# Nanobody design review: an NlpC/P60 family target

The target was an NlpC/P60 family protein from uncultured Agitococcus sp.

Target sequence, possibly a single domain: MIEKYLAKHYEWPPCWQLVADVYVNELGLCVDDYTPKTDSMRDVANAFRLALHDNKHGFAQQESANNYDVVLLGKNKKVTHCGLYYNNGVLHSLRNMVIWQPLAQITDTYGLIEYYRYDRNN

Starting nanobody, numbered sequentially along the chain: QVQLVQSGGGLVQAGGSLRLSCAASVRLSSIDIMGWYRQAPGKQRELVADITRGGTTNYADSGKGRFTISRDNAKNTVYLQMNRLKPEDTAVYYCHALTQGDDISLAWGQGTQVTVSS

Computed backbone of the complex, before any changes:
Amino acid sequence: MIEKYLAKHYEWPPCWQLVADVYVNELGLCVDDYTPKTDSMRDVANAFRLALHDNKHGFAQQESANNYDVVLLGKNKKVTHCGLYYNNGVLHSLRNMVIWQPLAQITDTYGLIEYYRYDRNN
Amino acid sequence: QVQLVQSGGGLVQAGGSLRLSCAASVRLSSIDIMGWYRQAPGKQRELVADITRGGTTNYADSGKGRFTISRDNAKNTVYLQMNRLKPEDTAVYYCHALTQGDDISLAWGQGTQVTVSS
């Protein structure tokens, strides 16, 4: 699964474009694009946090992660990136590169980590 | 912009060892992740190893158990010690640095050739 996406490149905003691509290809789910008009990855990630919070759009926040959960990452109590939890790590797209980081590196690097799980019954 | 200057590399016999170095133009404490990718002819660039500012390492399976990544904050340098080298390790090795603050910044070194002969 991961190897296919590590070879891809995503247009702006790369973090959500990766999420949408994985959801369509692996889960058969189409998610909406909540991207504001901006060139700031922090603004994009915050827009997704606001879109997903309070059980919106079929997502519910989780205390622990499962595969395909949306992950919001941040520092200094602000969200700055998004990606997907997979296999005890986070798959996320930079501007021209997809990387996967084991969760130990993620927790060592980010002070804020939030998990959101898609559930059609919400 | 972070500048990355690589050293080390070259030609080595199978079973031999090399140490790659990557020096940063800024203090390592301002860089969230440093490490190496490699690219063999006809293949995609792939992770070899990296290390966070906090010291948490990640090794690709291809070099796990043979390669060791480390940081020397006093010298602003990250090292990749490569032991028991195989011909399959032949590639151009690229140092990278990533800062994951408010915006992600990614820098690459110039690349160094590693050639492992039988």

All structures and binding effects described here came from computation rather than measurement.

## 1. D32W+I33S+L106S

Binder Asp32 in CDR1 formed a salt bridge with target Lys75, Ile33 grazed target Gln101, and Leu106 in CDR3 rested on target Met97. The variant was computed to be unfavorable against the starting design, which remained the reference. Trp32 reached target Thr109 and Tyr110, but both serines made little contact and binder Gln100 lost its hold on Tyr110, possibly displaced by the indole.

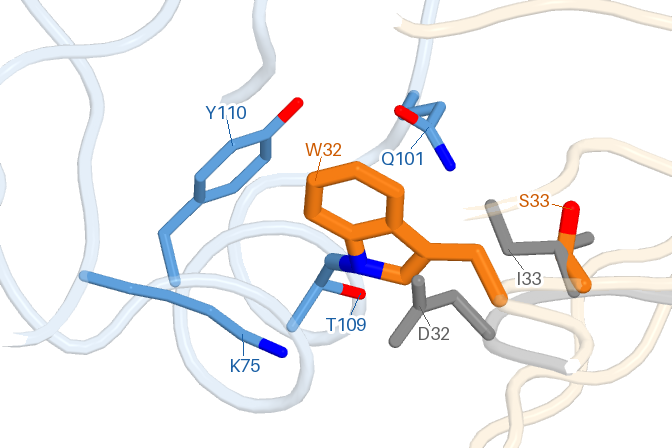
D32W and I33S near target Lys75, Gln101, Thr109 and Tyr110, with old side chains gray, new ones orange and target residues blue. Each close-up shows one of several predicted models, with close polar atoms joined by dashes; the text counts only contacts that most of the models share.

## 2. G54P+I104M

Gly54 in the binder's CDR2 skimmed target Asp108, while Ile104 in CDR3 lay against target His81 and Leu94. The computed effect was unfavorable. Pro54 packed against Asp108 and Met104 kept both partners, so the contacts offered no clear explanation.

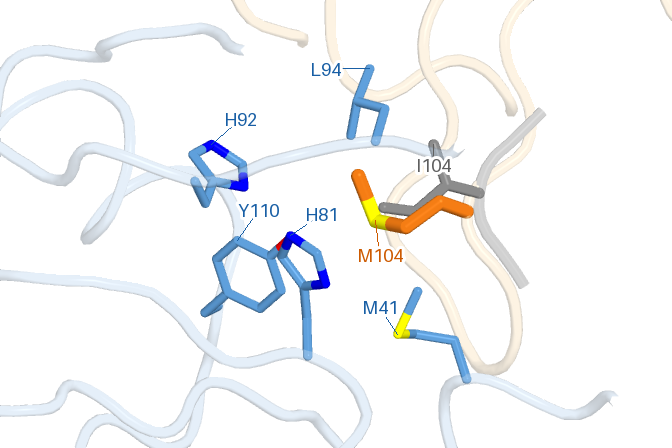
I104M among target Met41, His81, Leu94 and Tyr110.

## 3. N58R+L106Y

Binder Asn58 sat against target Pro102 and Gln105, and Leu106 against target Met97. Enlarging both was computed to be strongly unfavorable. No reliable binding arrangement emerged, leaving crowding at either site as only a possibility.

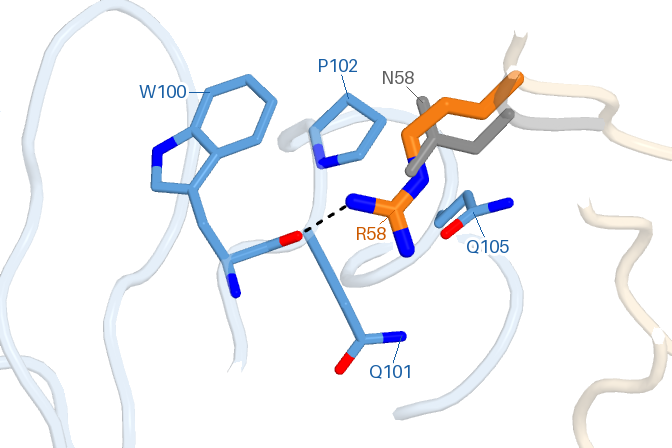
N58R beside target Trp100, Pro102 and Gln105.

## 4. I33W+L106Q

These substitutions replaced binder Ile33, at the fringe of target Gln101, and Leu106, on target Met97. The prediction was strongly unfavorable. The nanobody could not be placed with confidence, so the effects of added bulk and added polarity stayed unresolved.

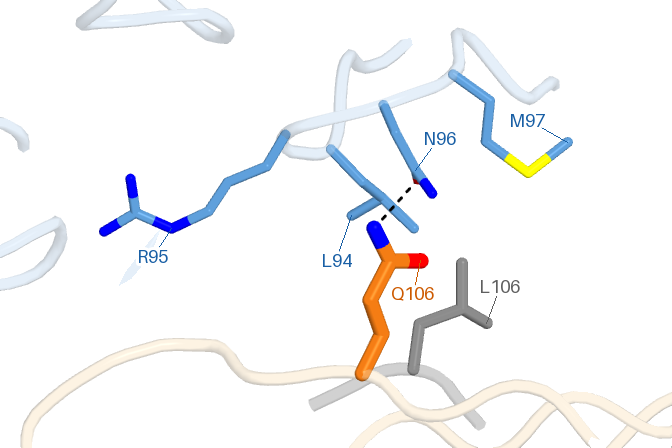
L106Q beside target Leu94, Arg95, Asn96 and Met97.

## 5. T56S+I104L

Binder Thr56 touched target Ala104, Gln105 and Asp108, hydrogen bonding to the latter two, and Ile104 met target His81 and Leu94. Though conservative, the pair was computed to be strongly unfavorable. There was no dependable model of the complex, but both substitutions removed beta branching, which might have helped shape the loops.

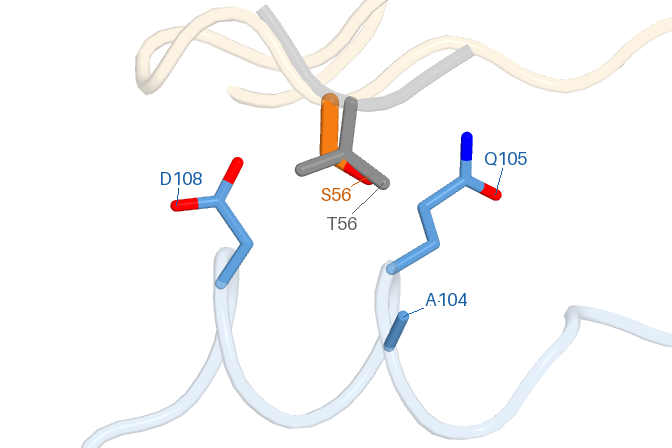
T56S next to target Ala104, Gln105 and Asp108.

## 6. T57A+N58Y

In CDR2, Thr57 only brushed target Gln105, whereas Asn58 packed against it and target Pro102. This variant came out unfavorable in the computation. Tyr58 lay on target Trp100 and Pro102, leaving Gln105, and binder Leu98 separated from target Leu94. The ring may have shifted how the nanobody sat.

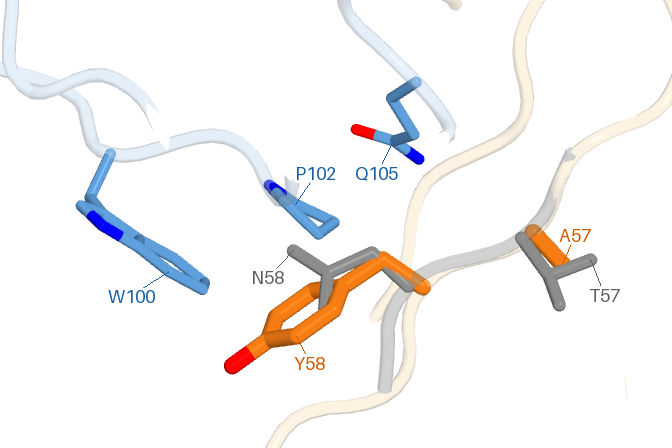
N58Y and T57A near target Trp100, Pro102 and Gln105.

## 7. S105F+L106M

Binder Ser105 had no stable partner, and Leu106 leaned on target Met97. The pair was computed to be favorable and became the reference.

Phe105 covered target Arg95 and Asn96. Met106 spanned target Leu94 and Met97, and its backbone hydrogen bonded to Asn96. Backbone-to-backbone bonds also joined binder Asp102 to target Met41 and binder Ile104 to target Arg95, although framework Gln44 left target Ala7. An aromatic face beside a flexible hydrophobic chain probably seated CDR3 more closely, but neither substitution was tested alone.

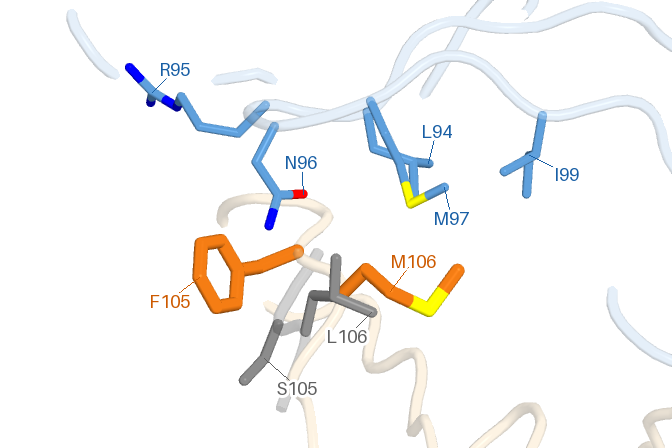
L106M and S105F along target Leu94, Arg95, Asn96 and Met97.

## 8. I51W+D103M+I104F

Binder Ile51 scarcely reached target Gln105, and Asp103 formed a salt bridge with target Arg95. Ile104 bonded to that arginine's backbone and touched target His81 and Leu94. The computed outcome was strongly unfavorable, with no trustworthy placement. Position 51 usually points into the nanobody core, where tryptophan may have been too large.

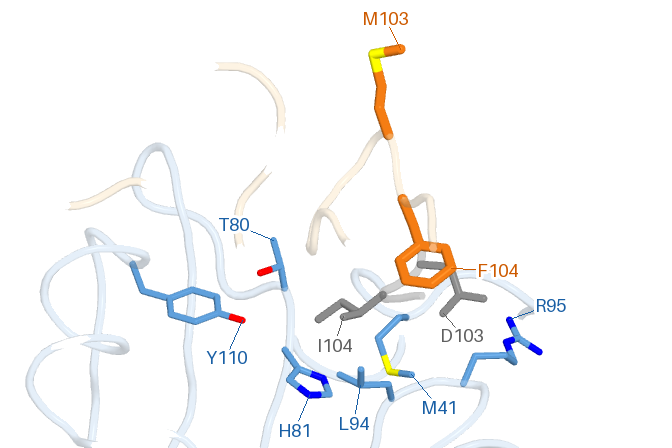
I104F and D103M overlaid on the reference pose, near target Met41, His81, Leu94 and Arg95.

## 9. G55E+D103N

Binder Gly55 lay at the edge of target Asp108, and Asp103 paired with target Arg95. Replacing them was computed to be unfavorable. Asn103 found no lasting partner, and CDR3 lost backbone bonds to target Met41, Arg95 and Asn96. That loosening could have been responsible, as could bringing the negative Glu55 near Asp108.

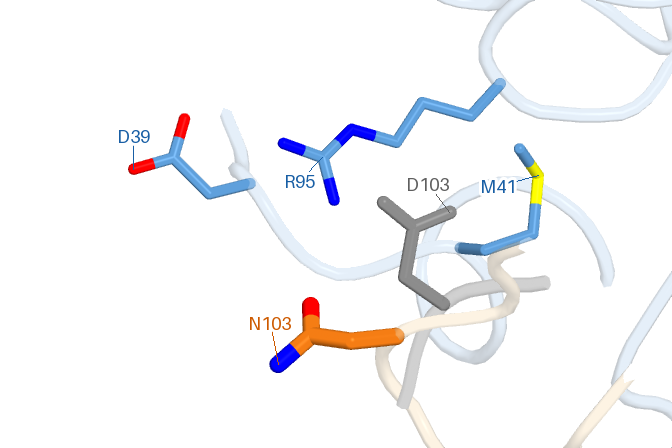
D103N near target Asp39, Met41 and Arg95.

## 10. D32L+Q100E

Binder Asp32 paired with target Lys75 and touched target Thr109, while Gln100 hydrogen bonded to target Tyr110. The computed effect was favorable, and both substitutions entered the reference.

Leu32 kept the Thr109 contact, and Glu100 only grazed Lys75. Binder Ile104 gained packing on target Met41 and Arg95, and binder Arg53 no longer sat close to the like-charged Lys75. These gains may have outweighed the lost polar contacts, which included binder Asp102's backbone bond to Met41.

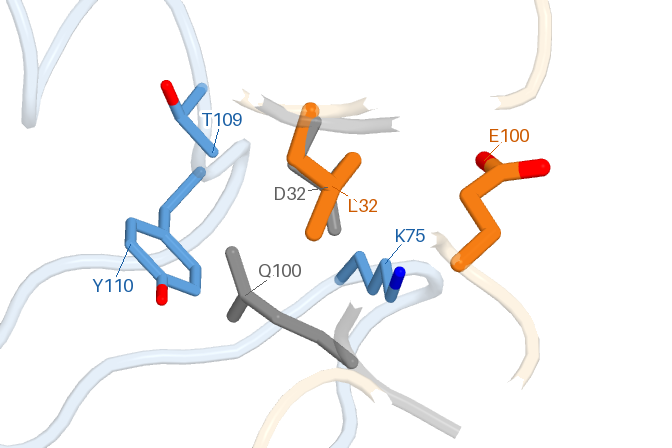
D32L and Q100E beside target Lys75, Thr109 and Tyr110.

## 11. T52V+G55T+T57H

In CDR2, Thr52 packed against target Gln105 and hydrogen bonded to target Asp108, while Gly55 and Thr57 lightly touched the same patch. The variant was computed to be strongly unfavorable. Its position on the target was uncertain, but valine lacked the hydroxyl that had engaged Asp108, and replacing glycine may have strained the turn.

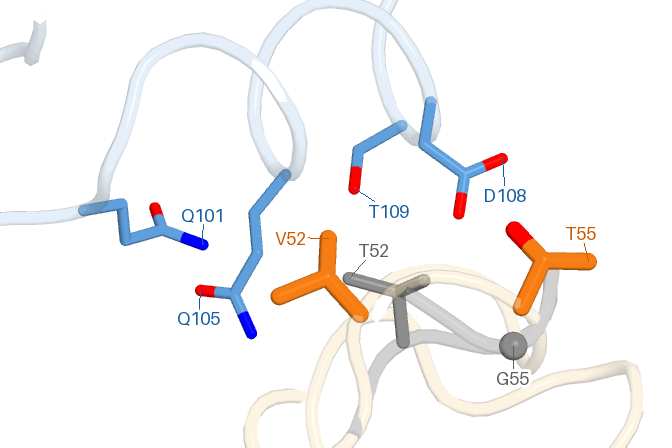
T52V and G55T overlaid on the reference pose, near target Gln105, Asp108 and Thr109.

## 12. T56S+L98I+I104M

Binder Thr56 engaged target Ala104, Gln105 and Asp108, Leu98 touched target Leu94, and Ile104 lay against target Met41 and Arg95. The calculation gave an unfavorable result. Ile98 and Met104 both remained packed, but Ser56 lost Ala104 and the side-chain bond to Asp108, and binder Arg53 again approached target Lys75. Either change could have contributed.

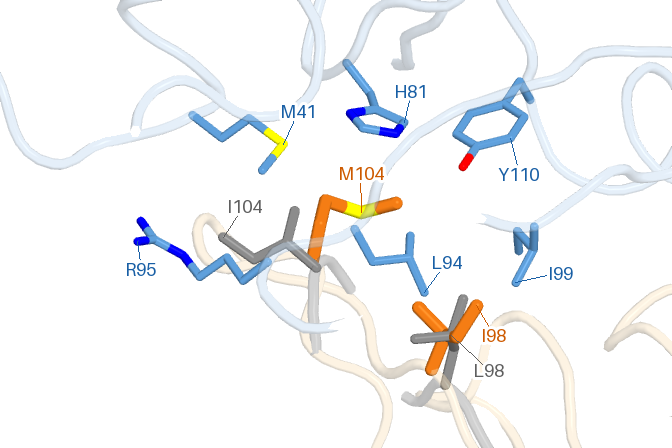
I104M and L98I among target Met41, His81, Leu94 and Arg95.

## 13. T56E+L98G

Binder Thr56 hydrogen bonded to target Gln105 and Asp108, and Leu98 covered target Leu94. Changing both was computed to be strongly unfavorable. No credible complex was obtained, though placing a carboxylate by Asp108 and removing the leucine side chain were both plausible costs.

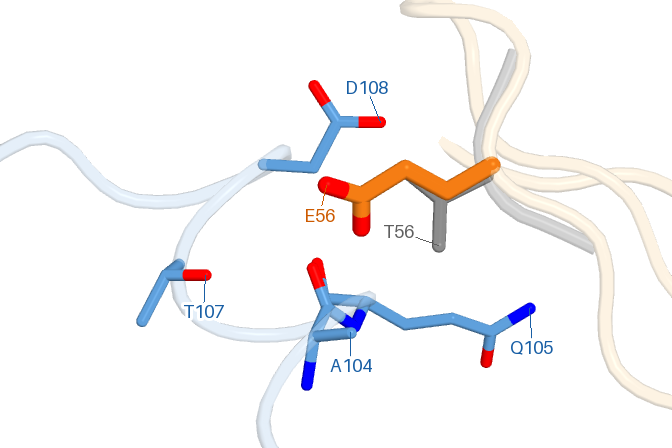
T56E overlaid on the reference pose, beside target Ala104, Gln105 and Asp108.

## 14. R53S+D103N+I104Y

Binder Arg53 had no persistent contact, Asp103 now only skimmed target Thr80 and Leu94, and Ile104 rested on target Met41 and Arg95. Computed to be favorable, this variant became the reference.

Tyr104 fitted among target Met41, Thr80, His81 and Leu94, hydrogen bonding to Thr80 and keeping the backbone bond to Arg95. Asn103 bonded to the backbone of target Asp39 and Met41, and binder Glu100 gained a salt bridge with target Arg42. Ser53 had no steady partner. Fuller packing and the new polar network probably acted together. D103N had also appeared in the unfavorable variant 9, so any benefit from it seemed to depend on context.

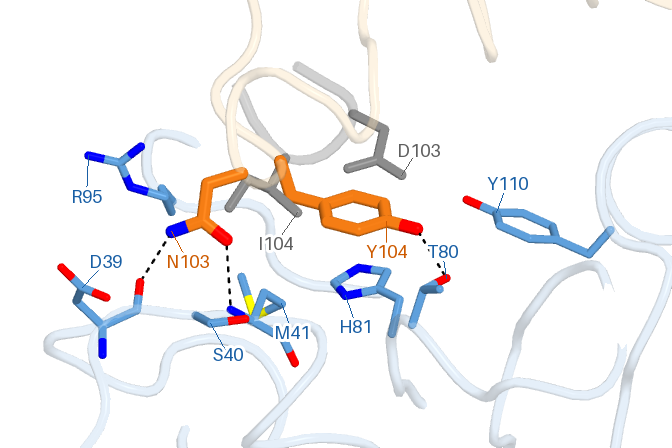
I104Y and D103N among target Asp39, Met41, Thr80, His81 and Arg95.

## 15. T56S+N103D+Y104E

Binder Thr56 lay on the target helix at Asp108, Asn103 bonded to target Asp39 and Met41, and Tyr104 occupied the site by target Thr80. The predicted effect was unfavorable. Glu104 gained a salt bridge with target Arg95 but left Thr80 and His81, and Ser56 again lost its side-chain bond. Asp103 lost its bonds to the target backbone, perhaps because a carboxylate lacks the amide's hydrogen donor. The new charge pair apparently did not compensate.

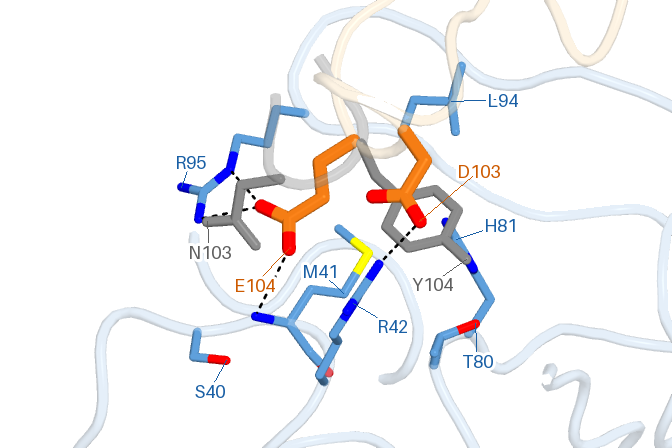
Y104E and N103D near target Met41, Thr80, Leu94 and Arg95.

## 16. L32F+E100W+N103W

Binder Leu32 touched target Thr109, Glu100 paired with target Arg42, and Asn103 bonded to the target backbone at Asp39 and Met41. Aromatics at all three were computed to be strongly unfavorable. Phe32 stayed on Thr109, Trp100 met target Lys75 and Thr80, and Trp103 met target Arg95. Their packing seemed a poor exchange for the lost salt bridge and hydrogen bonds.

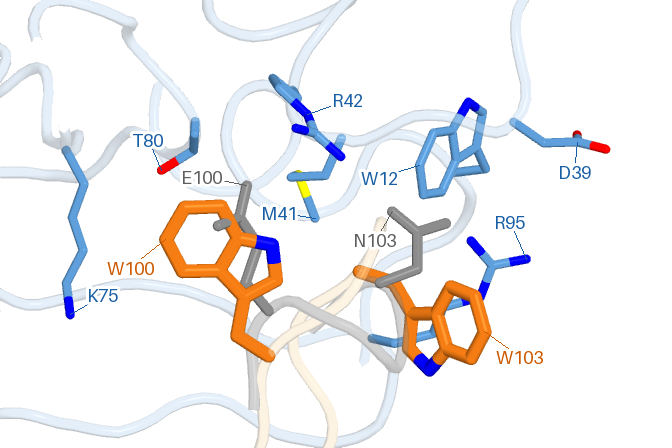
N103W and E100W near target Asp39, Arg42, Lys75, Thr80 and Arg95.

## 17. D50V+I51V+L98F

Binder Asp50 hydrogen bonded to target Gln105, Ile51 brushed it, and Leu98 sat on target Leu94. A strongly unfavorable effect was computed. Phe98 additionally reached target Ile99, but Val50 lost the bond to Gln105, as did the backbone of binder Thr56. Weaker anchoring of CDR2 was a likely cause.

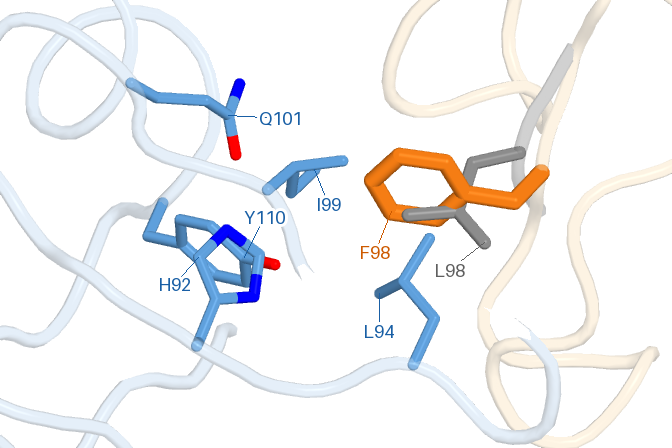
L98F beside target His92, Leu94 and Ile99.

## 18. L32F+L98A+Y104V

Binder Leu32 contacted target Thr109, Leu98 contacted target Leu94, and Tyr104 spanned target Met41, Thr80, His81 and Leu94. The combination was computed to be unfavorable. Phe32 moved to Leu94, which Ala98 hardly reached, and Val104 packed against Leu94 alone. Binder Glu100 switched from target Arg42 to Lys75. The smaller side chains probably left the site underfilled.

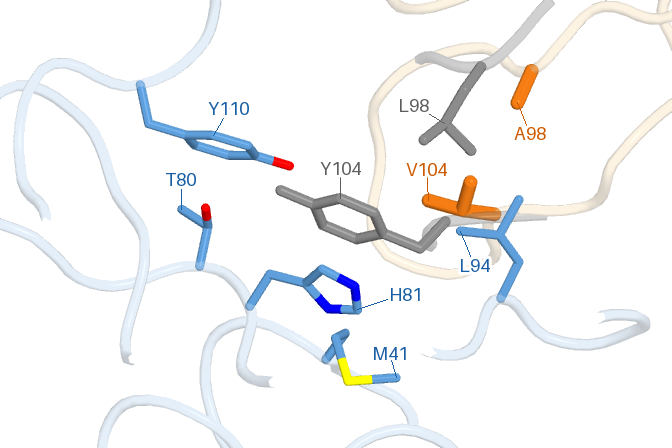
Y104V and L98A among target Met41, Thr80, His81 and Leu94.

## The resulting design and what the target wants

Variant 14 was the best overall and was computed to be far more favorable than the start. It carried D32L+R53S+Q100E+D103N+I104Y+S105F+L106M.

Final sequence: QVQLVQSGGGLVQAGGSLRLSCAASVRLSSILIMGWYRQAPGKQRELVADITSGGTTNYADSGKGRFTISRDNAKNTVYLQMNRLKPEDTAVYYCHALTEGDNYFMAWGQGTQVTVSS

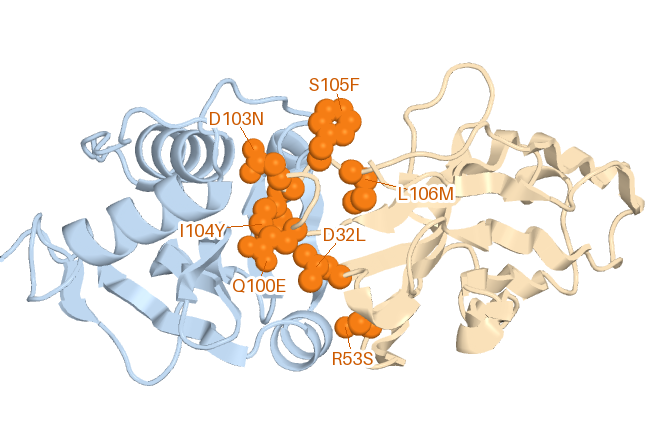
The final complex, with the target pale blue, the binder pale orange and side chains that differ from the start as orange spheres.

The predictions favored a compact, polar CDR2 against the target helix bearing Gln105 and Asp108. Binder Asp50, Thr52 and Thr56 supplied the side-chain hydrogen bonds, supported by Gly55 and Asn58.

In CDR3, they favored hydrophobic packing and backbone pairing along target Leu94 to Met97, using Leu98, aromatic Phe105 and flexible Met106, with framework Tyr37 and Trp108 also on Met97. Binder position 104 suited a large ring able to hydrogen bond to target Thr80. Alongside it, the preferred design had an amide at 103 facing the target backbone, an acid at 100 for target Arg42, and leucine at 32 on target Thr109.

The predictions argued against replacing CDR2's hydrogen-bonding residues, even Thr56 with serine. They also disfavored variants that shrank Leu98 or Tyr104, enlarged Asn58, made position 106 polar or put tryptophans at 100 and 103. Every variant combined substitutions, so these preferences were inferred from groups of changes.